# Editing a nanobody against a Lactobacillus dehydratase

The target, 3-hydroxyacyl-ACP dehydratase from Lactobacillus: MELNSVQIQAITDYDTPLSFLDKVIQLDETQIQAIANITMGEGFFQGHFPGNPVMPGVLTIQSMVQAAEVYCHEQGIPVPTLSQLKKARFKKMITPGNQLKIILKQTNLEKNKIEFSGEALVNDEIACSANLSFLLND

The starting binder, a nanobody (VHH): DVQLVESGGGLVQPGGSLRLSCAASESILSVYNLAWYRQGPGEQRELVAVIKTSGRTNYADSVKGRFTISRDNAKNMVYLLMSNLRPEDTAVYYCNRGRNAPWGQGTQVTVSS

The site joins two stretches of the target. One runs from a helix carrying A10 and I11 into a loop with the acidic D13 and D15, and mainly meets the binder's CDR2. The other runs from helical H73, E74 and Q75 into the loop G76 to V79, and meets CDR3 and CDR1. Residues are numbered sequentially along each chain, not by an antibody scheme.

All structures and binding effects here are computed, and none has been measured. Each mutant is made from, and compared with, the best design so far, called the template.

## 1. G98A

The binder's G98, in CDR3, only grazes target H73 and E74. Does the G98A mutant gain or lose predicted affinity relative to the template?

Prediction: It loses a great deal. No reliable pose emerges. Glycine may be needed because it leaves room, or because it allows a backbone bend that other residues resist.

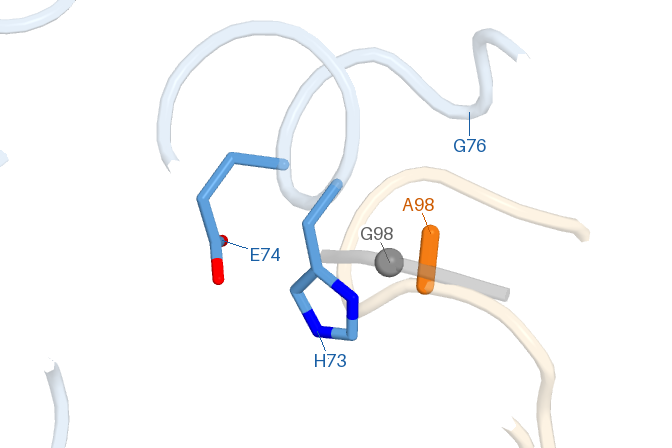
G98A beside target H73, E74 and G76, with the old side chain in gray, the new one in orange and target residues in blue. These views use one predicted model apiece and draw its polar contacts as dashes; the text counts only contacts that most of the models share.

## 2. V31F

In CDR1, V31 forms a backbone-to-backbone hydrogen bond with target V79 and rests against target N137 and D138. Is V31F expected to gain or lose affinity?

Prediction: Neither; affinity is about the same, and the template stays. F31 keeps the backbone bond and touches N137, but not D138. The ring seems to have little to gain from these polar neighbors.

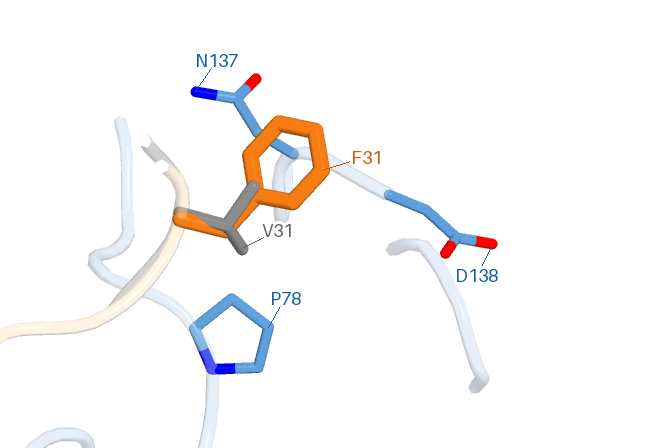
V31F near target P78, N137 and D138.

## 3. G98Y

G98Y puts a large aromatic side chain where glycine brushes target H73 and E74. Does it hurt predicted binding?

Prediction: Yes, severely. The mutant cannot be placed with confidence. Since alanine fares similarly, having any side chain here may be the difficulty.

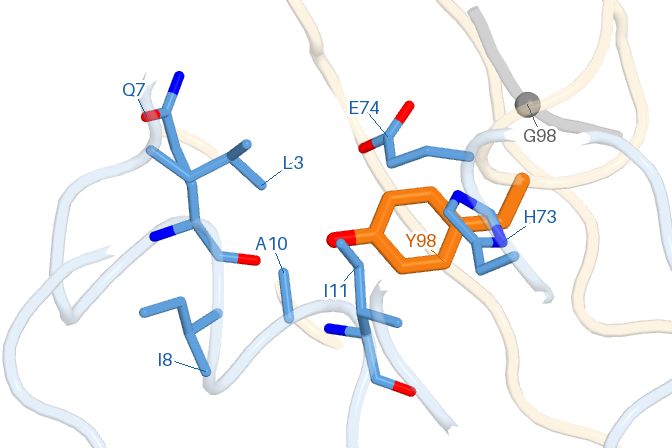
G98Y laid onto the template's pose, among target residues including Q7, I11, H73 and E74.

## 4. R97S

Consider R97S, in CDR3, where the arginine's backbone hydrogen-bonds to target H73. Does it raise, lower or preserve modelled binding?

Prediction: It lowers it sharply, leaving no dependable pose. Serine could make the same backbone bond, so that contact does not explain the loss. The long, positive side chain may support the loop or suit this acidic site.

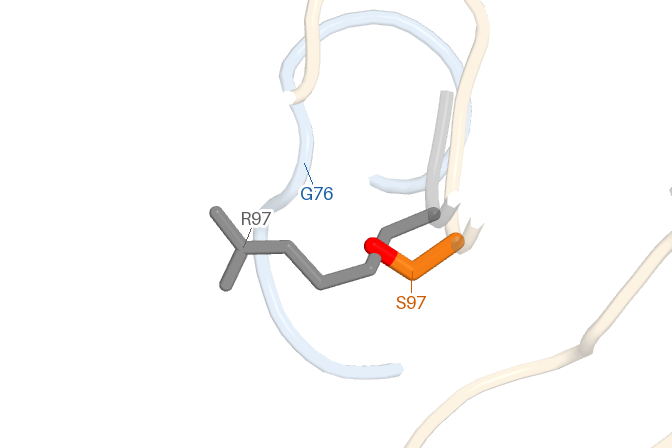
R97S beside target G76.

## 5. N58M

N58, in CDR2, lies against target A10. True or false: N58M changes predicted binding very little?

Prediction: False; binding deteriorates, and the pose becomes uncertain. Methionine is a chemically reasonable neighbor for alanine, and the contacts offer no explanation.

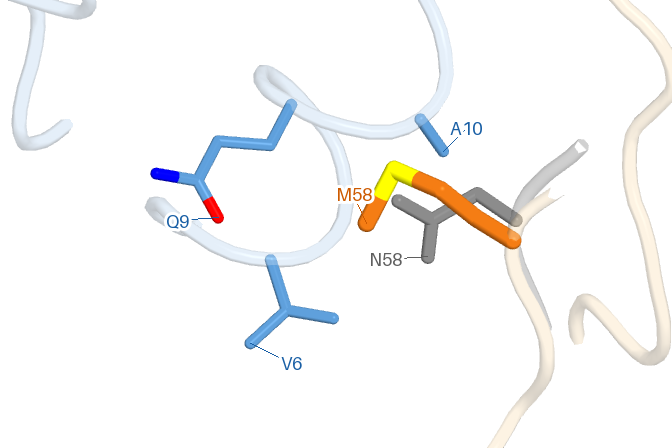
N58M near target V6, Q9 and A10.

## 6. S54N and N100L

The binder's S54 hydrogen-bonds to target D13. Its N100 shares a backbone bond with target E74, and both touches and hydrogen-bonds to target Q75. Are S54N and N100L together likely to hurt the interaction?

Prediction: No, it stays about the same, and neither edit is kept. N54 still bonds to D13. L100 retains the backbone bond, gives up the hydrogen bond to Q75 and nestles against target M1, E74 and Q75. The binder's K52 gains a salt bridge to D13 but loses its packing with target T12. Gains and losses may cancel.

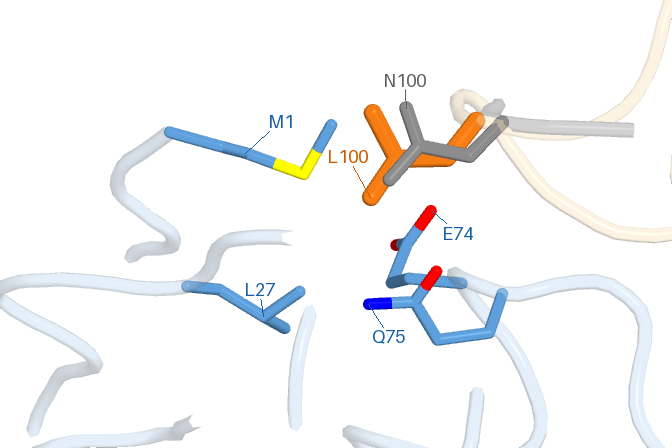
N100L among target M1, L27, E74 and Q75.

## 7. N33V and N100T

In CDR1, N33 hydrogen-bonds to the backbone of target I11, while N100 in CDR3 holds target E74 and Q75. With N33V and N100T, does the mutant gain or lose predicted affinity against the template?

Prediction: It loses affinity, and no trustworthy pose is found. Valine's side chain cannot hydrogen-bond to I11, a plausible cause, although threonine may share the blame.

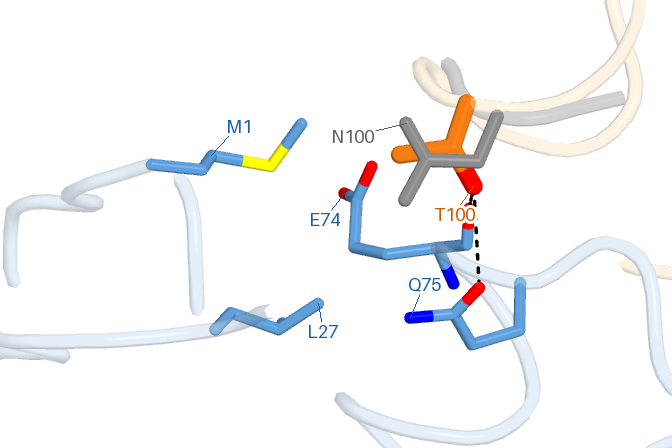
N100T among target M1, L27, E74 and Q75.

## 8. R99I and N100L

The binder's R99 touches target M1 and E74, and holds E74 through both a backbone hydrogen bond and a salt bridge. Next to it, N100 bonds to E74 and Q75. Do R99I and N100L bring a gain or a loss in computed affinity?

Prediction: A large loss, with no convincing placement. Mutant 6 tolerates leucine at 100, so suspicion falls on isoleucine, which cannot form the salt bridge. R99I is not tested alone, however.

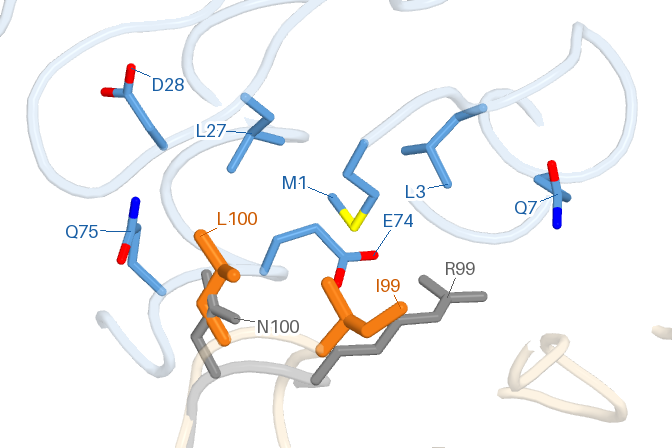
R99I and N100L near target residues including M1, L3, E74 and Q75.

## 9. V31N and N58M

The binder's V31 bonds to the backbone of target V79 and touches target N137 and D138, and its N58 touches target A10. Does pairing V31N with N58M hurt predicted binding?

Prediction: No, it helps, and this mutant becomes the template. N31 keeps the backbone bond but leaves N137 and D138. M58 spreads across target V6, Q9 and A10. Elsewhere, the binder's Y32 loses touch with target G76, and its R97 loses the bond to target H73.

Wider coverage of the helix may help, as may a polar residue at 31. But N58M alone is unfavorable and V31N is untested alone, so the credit belongs to the pair.

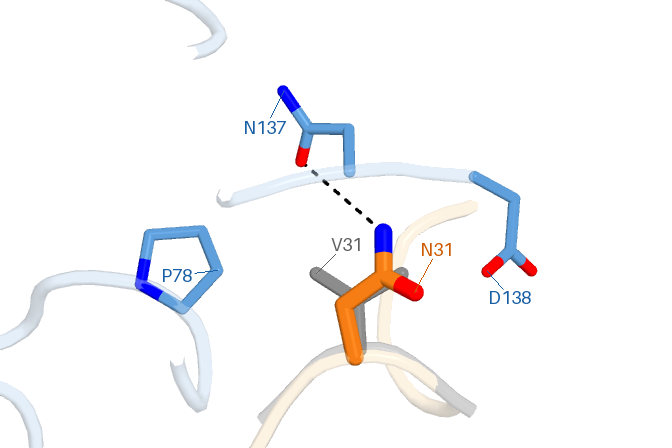
V31N near target P78, N137 and D138.

## 10. R99K and N100G

Consider R99K with N100G. The binder's R99 touches target M1 and forms a salt bridge with target E74, while N100 bonds to E74 and Q75. Does the pair raise, lower or preserve expected binding?

Prediction: It lowers it greatly, and the pose is unresolved. Keeping the positive charge is not enough in this pair. Lysine lacks arginine's broad hydrogen-bonding head, and glycine removes a side chain and may loosen the loop; either could be responsible.

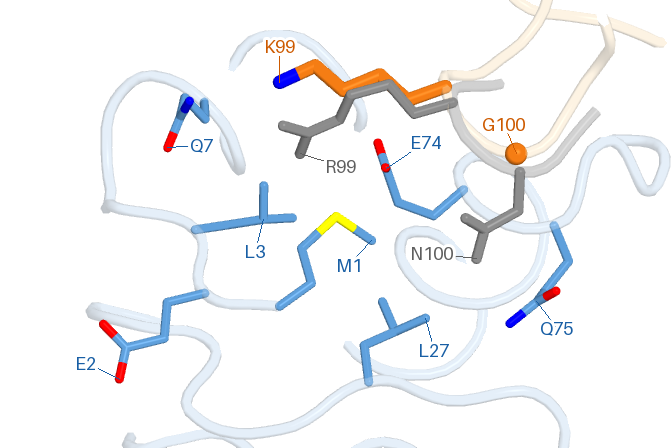
R99K and N100G near target residues including M1, E2, E74 and Q75.

## 11. R97D

In the current template, R97 lies against target G76 and hydrogen-bonds to its backbone. True or false: R97D has little effect on predicted binding?

Prediction: False; binding deteriorates badly, with no credible pose. Like serine, aspartate lacks arginine's reach and positive charge, which probably matter here. It also adds negative charge to a loop facing target E74.

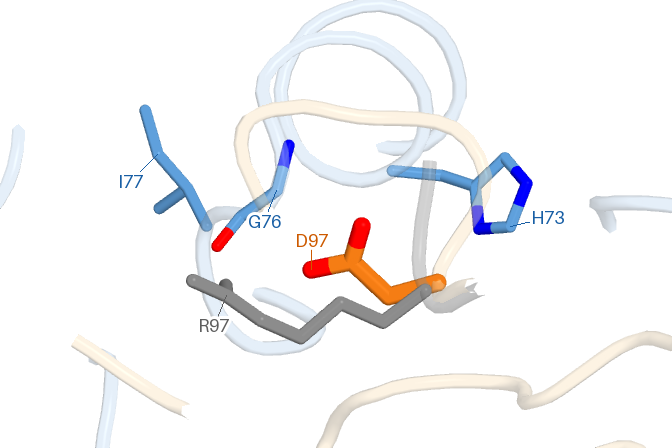
R97D laid onto the template's pose, beside target H73, G76 and I77.

## 12. S54M

The binder's S54 hydrogen-bonds to target D13. Is S54M likely to hurt the interaction?

Prediction: Yes, very much, and the model settles on no clear pose. Serine and asparagine can both donate a side-chain hydrogen bond to the carboxylate. Methionine cannot, which is the likely reason.

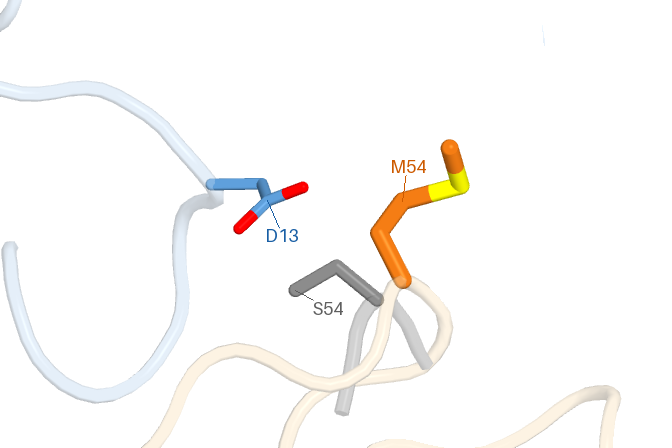
S54M beside target D13.

## 13. N33Q

N33Q lengthens by one carbon the binder side chain that bonds to the backbone of target I11. Does this mutant gain or lose modelled affinity compared with the template?

Prediction: It loses affinity. Q33 bonds to the backbone of target A10 instead, and presses against target I11 and H73. The binder's R99 and N100 lose their packing with target M1 and Q75, respectively. The longer amide seems to nudge the interface out of register.

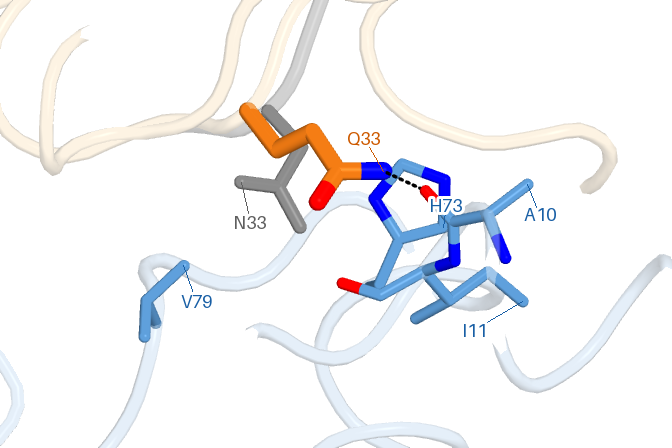
N33Q among target A10, I11, H73 and V79.

## 14. N100L

The binder's N100 has a backbone bond to target E74, and touches and hydrogen-bonds to target Q75. Does N100L on its own gain or lose predicted affinity?

Prediction: It gains affinity and becomes the template. L100 keeps the backbone bond and fits against target M1, E74 and Q75. Nonpolar contact with the methionine and the carbon portions of the other two apparently outweighs the lost hydrogen bond. In mutant 6, S54N or the different template may mask this benefit.

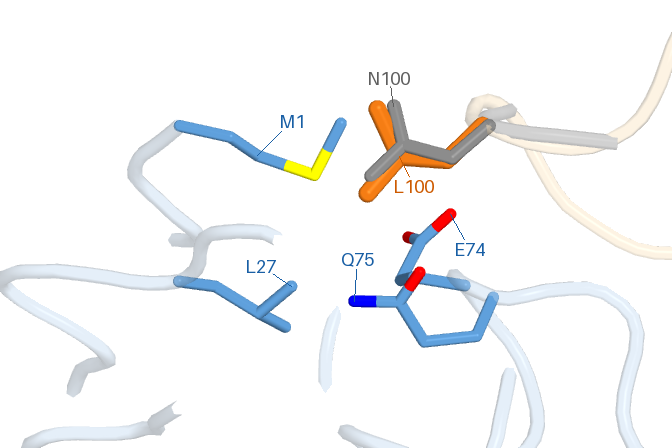
N100L next to target M1, L27, E74 and Q75.

## 15. N33D

N33D swaps the binder's amide, bonded to the backbone of target I11, for a carboxylate of similar size. Does it hurt computed binding?

Prediction: Yes, heavily. D33 turns to target H73, touching it and forming a hydrogen bond. The binder's K52 now touches I11 and bonds to its backbone, but loses its bonds to the backbones of target Q9 and T12. The binder's V50 loses target A10. Aspartate cannot donate to a backbone carbonyl, which probably prompts this costly rearrangement.

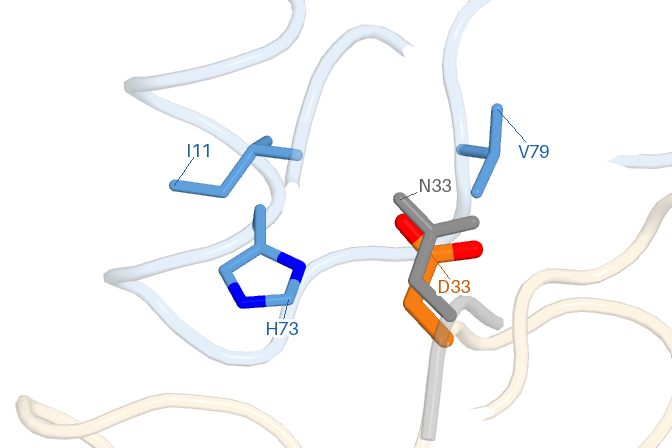
N33D among target I11, H73 and V79.

## 16. M58F

Consider M58F, where the template's methionine rests on target Q9 and A10. Does it raise, lower or preserve predicted binding?

Prediction: It raises it, and the edit joins the template. F58 covers target V6 and A10, whose small nonpolar side chains lie one helical turn apart. A rigid ring probably caps this patch better than a flexible methionine does.

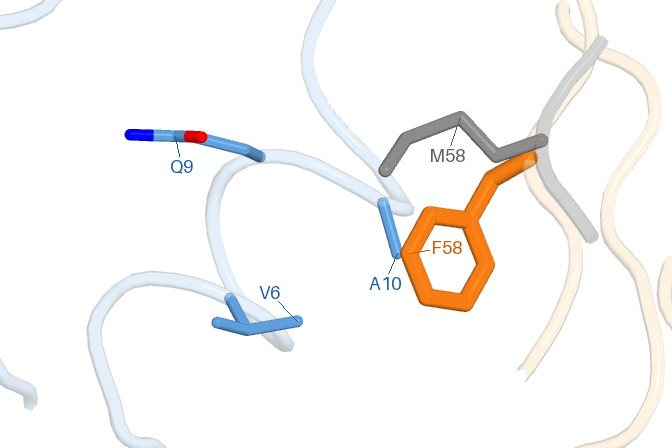
M58F near target V6, Q9 and A10.

## 17. N33W

N33W puts the largest side chain where the binder's asparagine bonds to the backbone of target I11. True or false: predicted binding changes very little?

Prediction: False; it deteriorates steeply. W33 touches target I11, T12, E69, H73 and V79, but the hydrogen bond is gone. Broader contact apparently cannot replace a well-placed bond, which every substitute tried here either lacks or redirects.

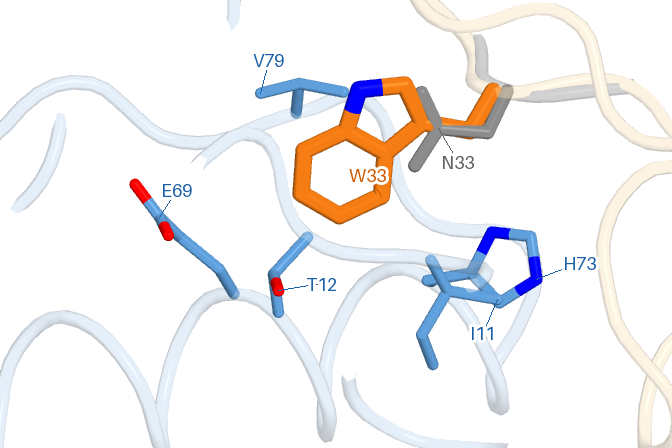
N33W among target I11, T12, E69, H73 and V79.

## The resulting design

The best design is mutant 16, which differs from the start by V31N, N58F and N100L. It is predicted to bind far better than the starting nanobody, with a confidently modelled interface.

Its sequence: DVQLVESGGGLVQPGGSLRLSCAASESILSNYNLAWYRQGPGEQRELVAVIKTSGRTFYADSVKGRFTISRDNAKNMVYLLMSNLRPEDTAVYYCNRGRLAPWGQGTQVTVSS

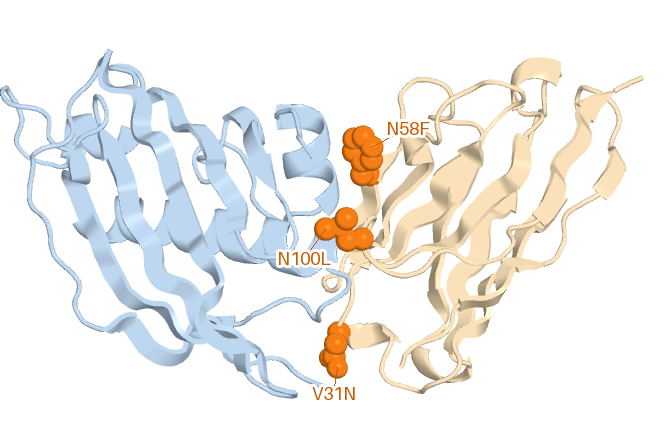
The whole final complex, with the target in pale blue, the binder in pale orange and the side chains that differ from the start as orange spheres.

## What this target wants

The predictions favor a polar core with nonpolar contacts at its edges. In the core, binder position 33 calls for asparagine, whose length and hydrogen-bond donor suit the backbone of target I11. Position 54 suits a small donor for target D13. Arginine is favored at 97, against target G76, and probably at 99, opposite target E74, though 99 is only edited together with 100. Between them, 98 is best left as glycine.

At the edges, the predictions favor phenylalanine at binder position 58, over target V6 and A10, and leucine at 100, against target M1, E74 and Q75. Position 31 keeps its backbone bond to target V79 with each side chain tried, and asparagine there is supported only as part of a pair.

The binder's Y32, V50, K52, T53 and R56 also carry the modelled interface, with K52 bonding to the target's backbone and R56 pairing with target D13 and D15, but no edit tests them. The predictions argue against adding a side chain at 98, putting an acid at 33 or 97, removing the arginines of CDR3, or trading the hydrogen bonds at 33 and 54 for nonpolar bulk.